Client: What surface of the target does this minibinder cover? The target is an RNase H type-1 domain-containing protein from Rotaria.

Target: MTPKSYTICITHVNIYAIPSVEIDKPINQVFPSIEERKLICYCDGSYSHSMQIGHSGFRTSNGMCRVHFFSPRDPKNGSTDTEVLAAYLAIQYALEKHYNTLIIYTDNSKVEQLLKRPREKDTINYSNFFQILNQYQNQKGNNSIQVVRVRGHTSKSEQKKCRIKYEFAKIDQIVRKRTRQYIKRWCISFKQTYYYYYYWSRPVHNSYCTYRVFGYYIEGIRLRNGVTL

Starting binder: MTLEEFLKSIKKIKSIEDSKERRKAIDSLKKELTKGRKQLIKKSEAIMKSKDVSEEEKEEIKEEFKSYFIMFKIFMIFDGQYWDKEE

A model of the two together, with the target as the first chain:
């Protein structure tokens, strides 16, 4: 039986409380005039559908980087919600550091929609996002946040020619690497447990099954090596 | 370790405010789960060699592995909440 019906009740993803790894440059600039406190954030996420976890993060133009572990409330929207959390983190950081203007670069259409033309159902489904967005706009003005849609998968040649594409590729690499590292930390545990569960769950024809367990759950017993995840 | 015992341990660890103490408790729970899984694997390997295993015994060991799979999934998510925390 797959565990797809259970809810992650023991841990709530509280996007207000950000446990994150700061990858700062040695100099966090605090000294431009207050009138020029503009923040540029390149936001991205990486989500493993099979493992139902990922990482969300942003990188600033002055080299600041934050990455946050993500586990969705609803796995069906996990990829999109990973991206929305990345934008949430950028707004939270801009509030925390008192930036007057925030520019968010994203390759995600939902993030763009939420910031430009939210639907009524979005304000319900993403209420925590709108809470922090409203808090920021109430303090800094309705025109204090801009979103710019960017293309995600660019070549090294393109990145050399465009600072925005370069910076976006950097945060993309970071969140993907963190997600792979975290999955690797757990894959042996799942592989061993899954192997024996599978052995006892089916008719035995005197054979043992070997699995690759990058993201396979009980629910995905018929799922193989990520092909049908 | 049972799923119920595991969930009680998670609740206890959530209440720990000191991040270093909490990390130690998480690591200790991981060791306990790993030990329990190793014991279950030993039990499973012994049963695989036996020809007189009842259907009830097969179902029991299957449910035990399912329980550990669920516990490891929950634990992975729980640990992740604190994995990226830095200080």
């Amino acid at each position: 039986m797959t565990p797809k019906s259970y809810t992650i009740c023991i841990t709530h993803v509280n996007i207000y409380a950000i446990p994150s790894v700061e990858i700062d440059k040695p100099i966090n600039q605090v000294f431009p005039s207050i009138e020029e406190r503009k923040l540029i954030c390149y936001c991205d996420g990486s989500y493993s559908h099979s493992m139902q976890i990922g990482h969300s993060g942003f990188r600033t133009s002055n080299g600041m980087c934050r990455v946050h572990f993500f586990s969705p409330r609803d796995p069906k929207n996990g990829s999109t919600d990973t991206e929305v959390l990345a934008a949430y983190l950028a707004i939270q950081y801009a509030l925390e550091k008192h930036y007057n203007t925030l520019i968010i670069y994203t390759d995600n259409s939902k993030v763009e929609q939420l910031l430009k033309r939210p639907r009524e159902k979005d304000t319900i489904n993403y209420s925590n996002f709108f809470q922090i967005l409203n808090q920021y706009q109430n303090q800094k003005g309705n025109n204090s946040i801009q979103v710019v849609r960017v293309r995600g998968h660019t070549s090294k040649s393109e990145q050399k020619k465009c600072r925005i594409k370069y910076e976006f590729a950097k945060i993309d690499q970071i969140v993907r690497k963190r997600t792979r590292q975290y999955i690797k930390r757990w894959c042996i545990s799942f592989k061993q447990t899954y192997y024996y569960y599978y052995y006892w769950s089916r008719p035995v024809h005197n054979s043992y099954c070997t699995y690759r367990v990058f993201g396979y759950y009980i629910e995905g017993i018929r799922l193989r090596n990520g092909v049908t995840l | 370790m049972t799923l119920e015992e595991f969930l009680k341990s998670i609740k206890k660890i959530k209440s720990i405010e000191d991040s270093k103490e909490r990390r130690k408790a998480i690591d200790s729970l991981k060791k306990e789960l790993t030990k329990g899984r190793k014991q279950l694997i030993k039990k499973s390997e012994a049963i695989m060699k036996s020809k007189d295993v009842s259907e009830e015994e097969k179902e029991e060991i299957k449910e035990e592995f399912k329980s550990y799979f669920i516990m490891f999934k929950i634990f992975m998510i729980f640990d992740g909440q604190y994995w990226d925390k830095e200080e």

Consultant: Mainly an aromatic-rich helical stretch, target R178 to W200, plus nearby strands, against which the binder lays its second and third helices. All structures and binding outcomes here are computed, not measured. Each mutant changes the best binder so far, the template.

Client: Say what L7->R, R23->E, K62->M and G80->A do to the interaction.

Consultant: They loosen it in the prediction. Previously K62 lay against target Y197, W200 and S201, and G80's backbone hydrogen-bonded to target Y182. The mutant has no reliable pose, so the cause is unclear.

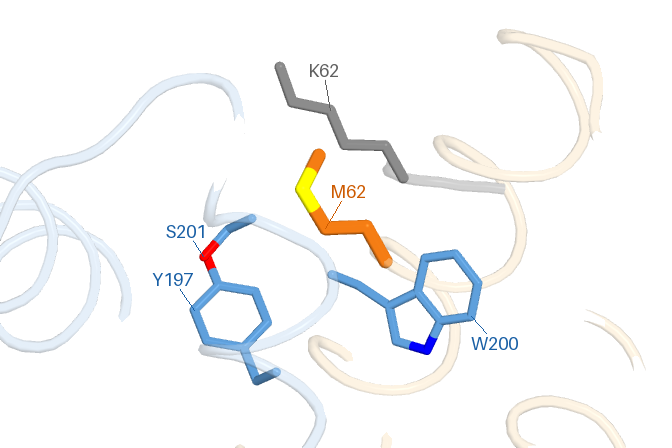
K62->M near target Y197, W200 and S201, with the old side chain gray, the new orange and the target blue. Here and below, any dashes link polar atoms that lie close in one sampled model; the text goes by what most predictions agree on, which may be fewer bonds.

Client: How would binding shift with E45->D and I70->V?

Consultant: It would probably not shift, so the template stays. The pose moves, and the shorter side chains stop packing on target Y196 and Y6 respectively, though D45 keeps the hydrogen bond to Y196.

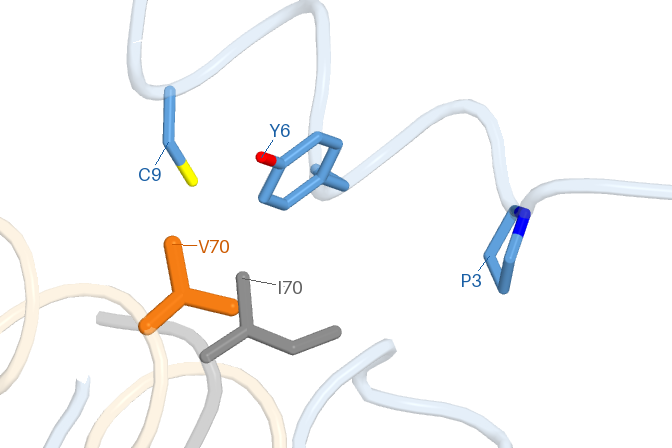
I70->V near target P3, Y6 and C9.

Client: Is the K85->L mutant a stronger binder?

Consultant: Yes, predicted stronger, and it becomes the template. Lysine only grazed target S20. In a shifted pose, leucine packs against target V67 and R178 and forms a backbone hydrogen bond with V67. A nonpolar side chain plausibly suits valine and arginine's hydrocarbon stem.

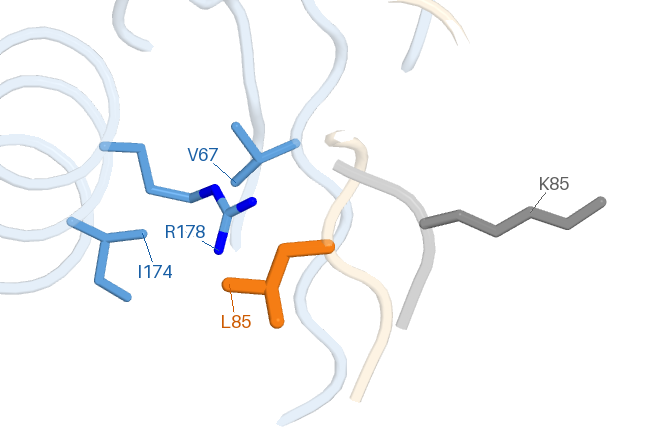
K85->L near target V67 and R178, with the old binder overlaid on the new pose.

Client: Which direction does affinity move with I41->Y, K58->V, L85->V and E87->S?

Consultant: Sharply downward in the model. I41 rested on target Q192 and Y196, K58 on W200, and L85 on V67 and R178. Without a credible new pose, no single change can be blamed.

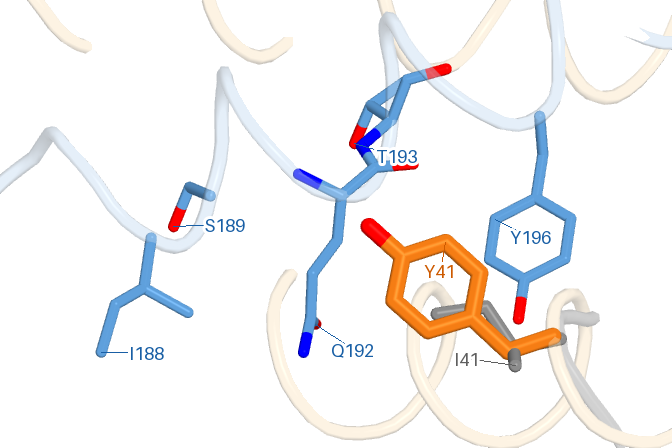
I41->Y near target Q192 and Y196, with the mutant overlaid on the earlier pose.

Client: What do R37->L and I61->L do to the interaction?

Consultant: They are predicted to tighten it, and both carry forward. Position 37 trades hydrogen bonds with target S189 and Q192 for packing on T193, which binder F72 now also touches. Position 61 stays on target W200. Nonpolar cover for threonine's methyl group may help, but neither change is isolated.

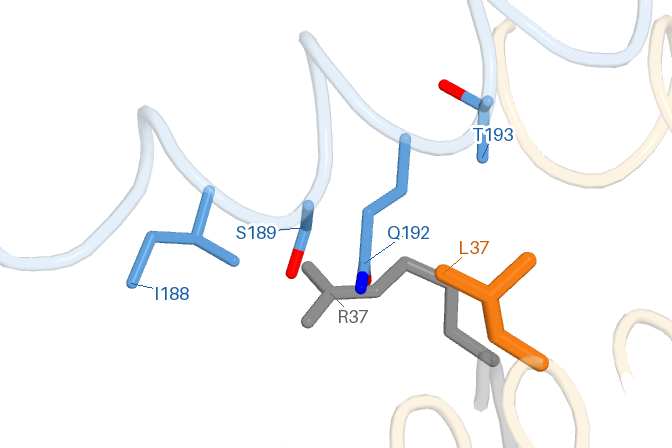
R37->L near target S189, Q192 and T193.

Client: How would binding respond to S44->F, K58->Y, K73->L and E86->I?

Consultant: It would likely weaken greatly, and no dependable pose emerges. The new side chains cannot reproduce S44's hydrogen bond to target W200, K73's to the target M51 backbone, or E86's salt bridge with target R66. Any of these could matter.

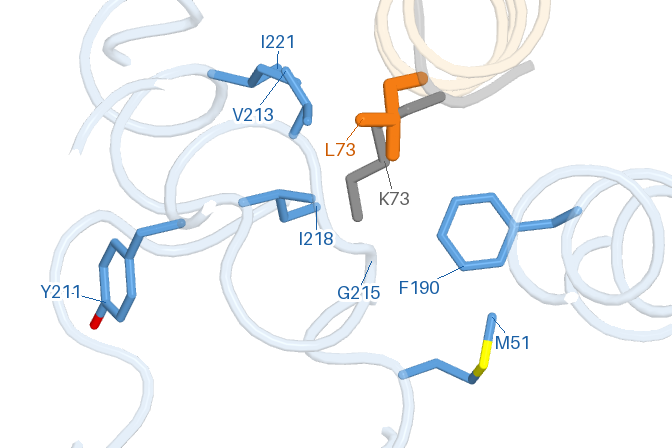
K73->L near target M51, F190 and I218.

Client: Does the mutant with M48->R, I77->W and D84->E bind more strongly?

Consultant: No, it is predicted far weaker. The pose shifts and position 48 loses target Y196. E84 merely brushes target R178, whereas aspartate hydrogen-bonded to target H68 and the F69 backbone. W77 reaches target F69 and L229, evidently without compensating.

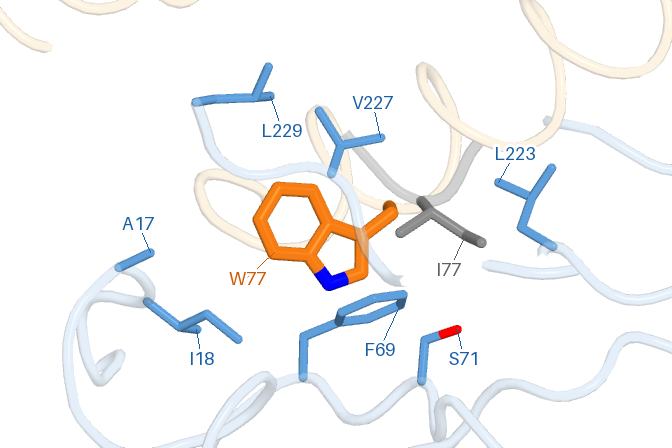
I77->W near target F69, S71 and L229.

Client: Where does affinity go with M48->K, K62->H, W83->R and D84->S?

Consultant: Downward, as modelled. Position 48 again loses target Y196, while H62 adds W200 and S84 keeps the bond to target F69's backbone. W83 lay across target H55, R178, Y182 and R185; arginine gives that up and brings positive charge near R185, probably a poor trade.

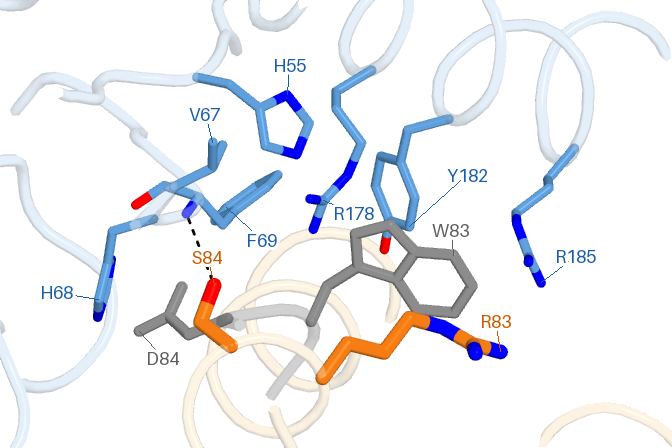
D84->S and W83->R near target H68, F69, Y182 and R185.

Client: Say what M48->H alone does.

Consultant: It loosens the predicted interaction. Histidine hydrogen-bonds to target Y199 but leaves Y196, and as the pose shifts, binder S44 loses its hydrogen bond to target W200. Flexible, nonpolar methionine seems better at spanning these aromatic rings.

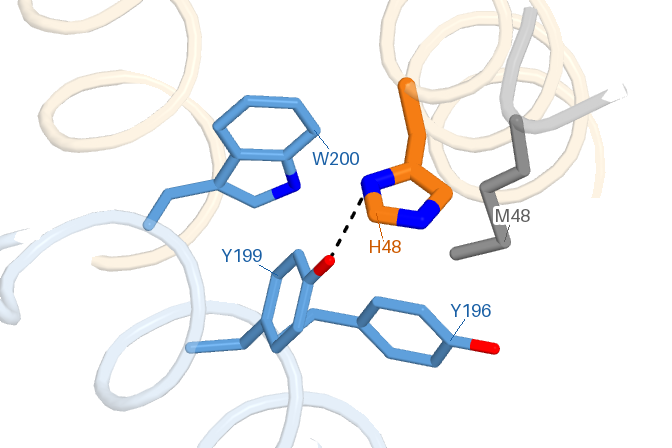
M48->H near target Y196, Y199 and W200.

Client: How would binding shift with K58->R, F69->L and K73->R?

Consultant: It would probably strengthen, making this the template. R58 stays on target W200. In a shifted pose, L69 exchanges target F190 and F214 for Y194, Y197 and V213. R73 bonds to the target backbone at Q52 as well as M51, fitting arginine's multiple hydrogen-bond donors. The credit cannot be divided.

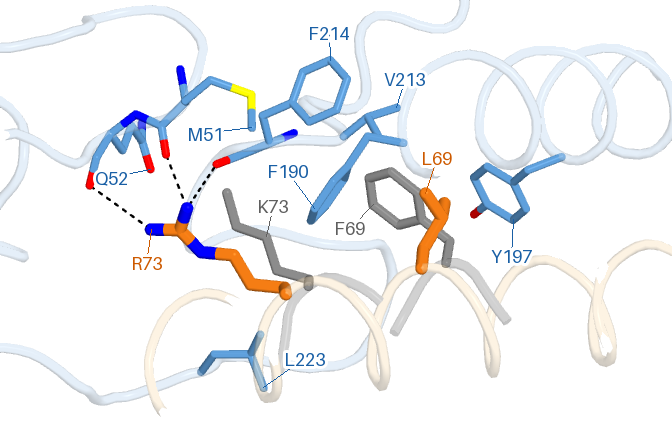
K73->R and F69->L near target M51, Q52, F190 and Y197.

Client: Is the mutant with D79->E, Q81->N, D84->S and E87->Q stronger?

Consultant: Yes, in the prediction, and all four carry forward. E79 keeps the salt bridge to target R185 and adds hydrogen bonds to Y182 and W186, perhaps through longer reach. S84 bonds to target V67's backbone, Q87 rests on target R178, and N81 largely withdraws from target V13. D84->S also appeared in a weaker mutant, so its own effect is uncertain.

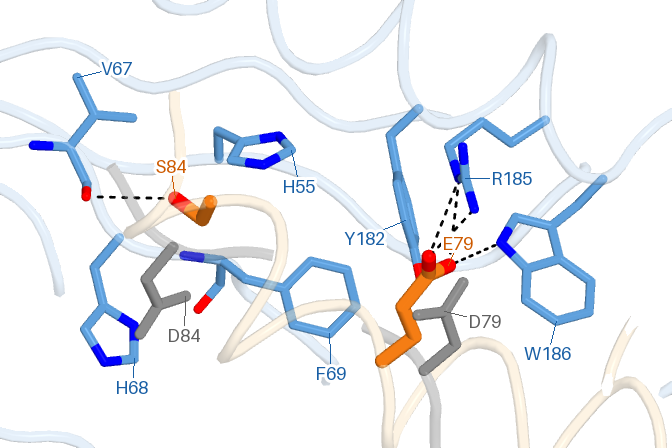
D84->S and D79->E near target V67, Y182, R185 and W186.

Client: Which way does affinity move with K11->E, E45->D, N81->Q and W83->R?

Consultant: Downward, the model suggests. E11 hardly meets the target, D45 holds target Y196, and Q81 gains packing on target V13 and F69. R83 again replaces broad aromatic contact with like charge beside target R185, making it the likeliest cause.

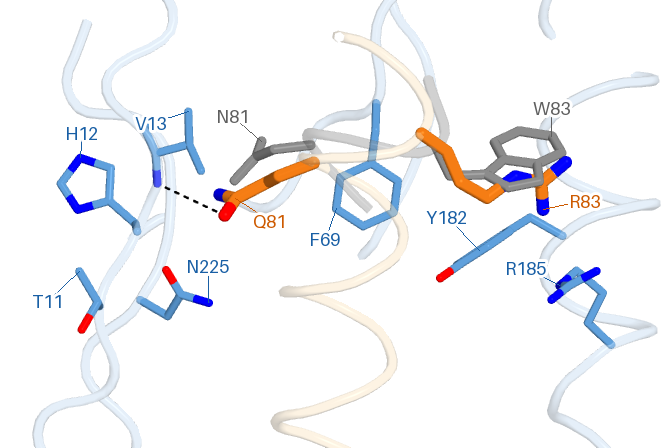
W83->R and N81->Q near target V13, F69, Y182 and R185, with the old binder overlaid on the new pose.

Client: What do K62->R, F65->Y, L69->Y and S84->D do?

Consultant: They greatly loosen the modelled interaction. R62 loses target W200, Y65 adds T193, and Y69 leaves Y194 and Y197. D84 gains a salt bridge with target R178. The contacts don't explain so large a drop, though burying two new hydroxyls could be costly.

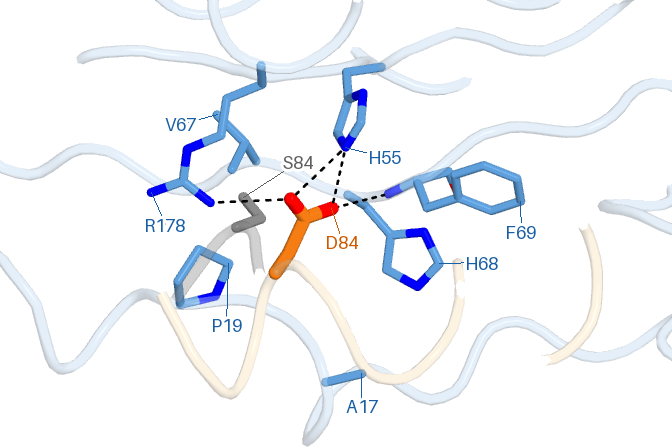
S84->D near target H55, F69 and R178.

Client: How would binding respond to D27->L?

Consultant: It would likely weaken. Aspartate formed a salt bridge with target R185, while leucine finds no steady partner. With binder K30 also near R185, that negative charge probably matters.

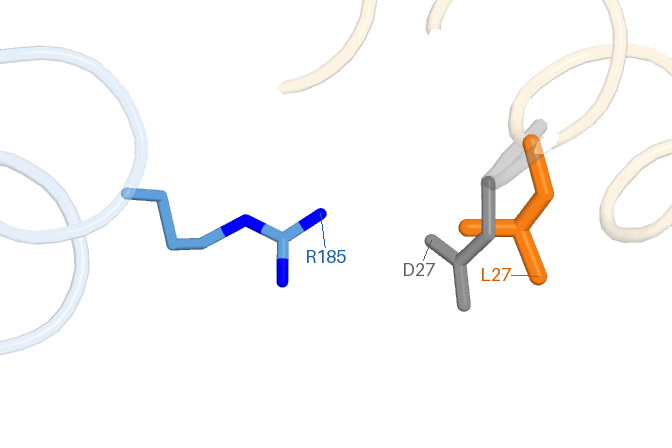
D27->L near target R185.

Client: Is the mutant with E4->A, K62->M, Y68->I and E79->F stronger?

Consultant: No, predicted much weaker. A4 stays off the target, M62 keeps lysine's partners, and I68 packs on target T193. F79 loses all of glutamate's bonds to target Y182, W186 and R185, which makes it the main suspect.

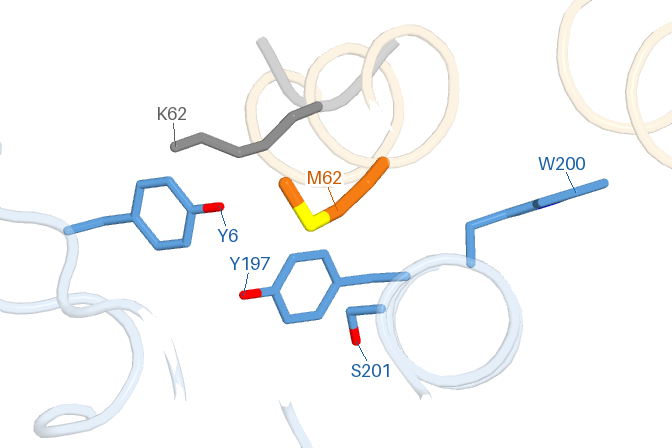
K62->M near target Y197, W200 and S201.

Client: Which design is best overall?

Consultant: The template carrying R37->L, K58->R, I61->L, F69->L, K73->R, D79->E, Q81->N, D84->S, K85->L and E87->Q. It is predicted to bind far better than the start, with a confidently modelled interface.

Final binder: MTLEEFLKSIKKIKSIEDSKERRKAIDSLKKELTKGLKQLIKKSEAIMKSKDVSEEEREELKEEFKSYLIMFRIFMIFEGNYWSLEQ

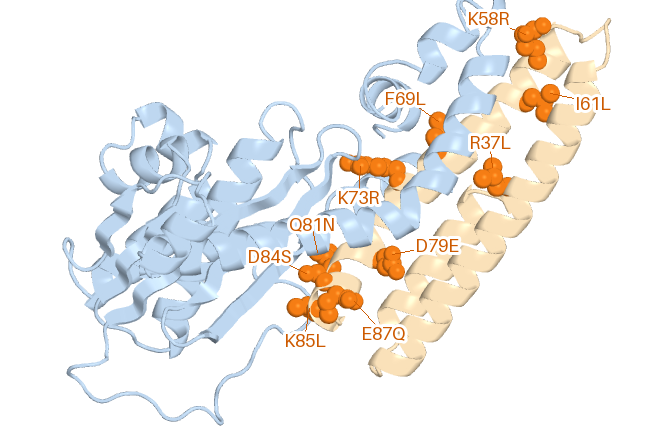
The final complex, target pale blue and binder pale orange, with changed side chains as orange spheres.

Client: What does this target want from a binder?

Consultant: The predictions favor nonpolar cover along its helical face: binder L37 and L69 on target T193, binder I41, M48, L61 and F65 around target Y196 to W200, and binder F72 and M76 on target W186 and F190. Leucine at binder 85 also helps, although its early contacts don't persist in the final model.

Polar groups are favored where they have partners: binder D27 and E79 at target R185, and binder R73 at the target M51 and Q52 backbone. Binder W83 suits the patch around target Y182.

The predictions disfavor polar or charged replacements for binder M48, arginine at 83, and hydrophobic replacements for the acids at 27 and 79. Single changes support this at 27 and 48; the evidence at 79 and 83 comes from combined mutants and is less certain.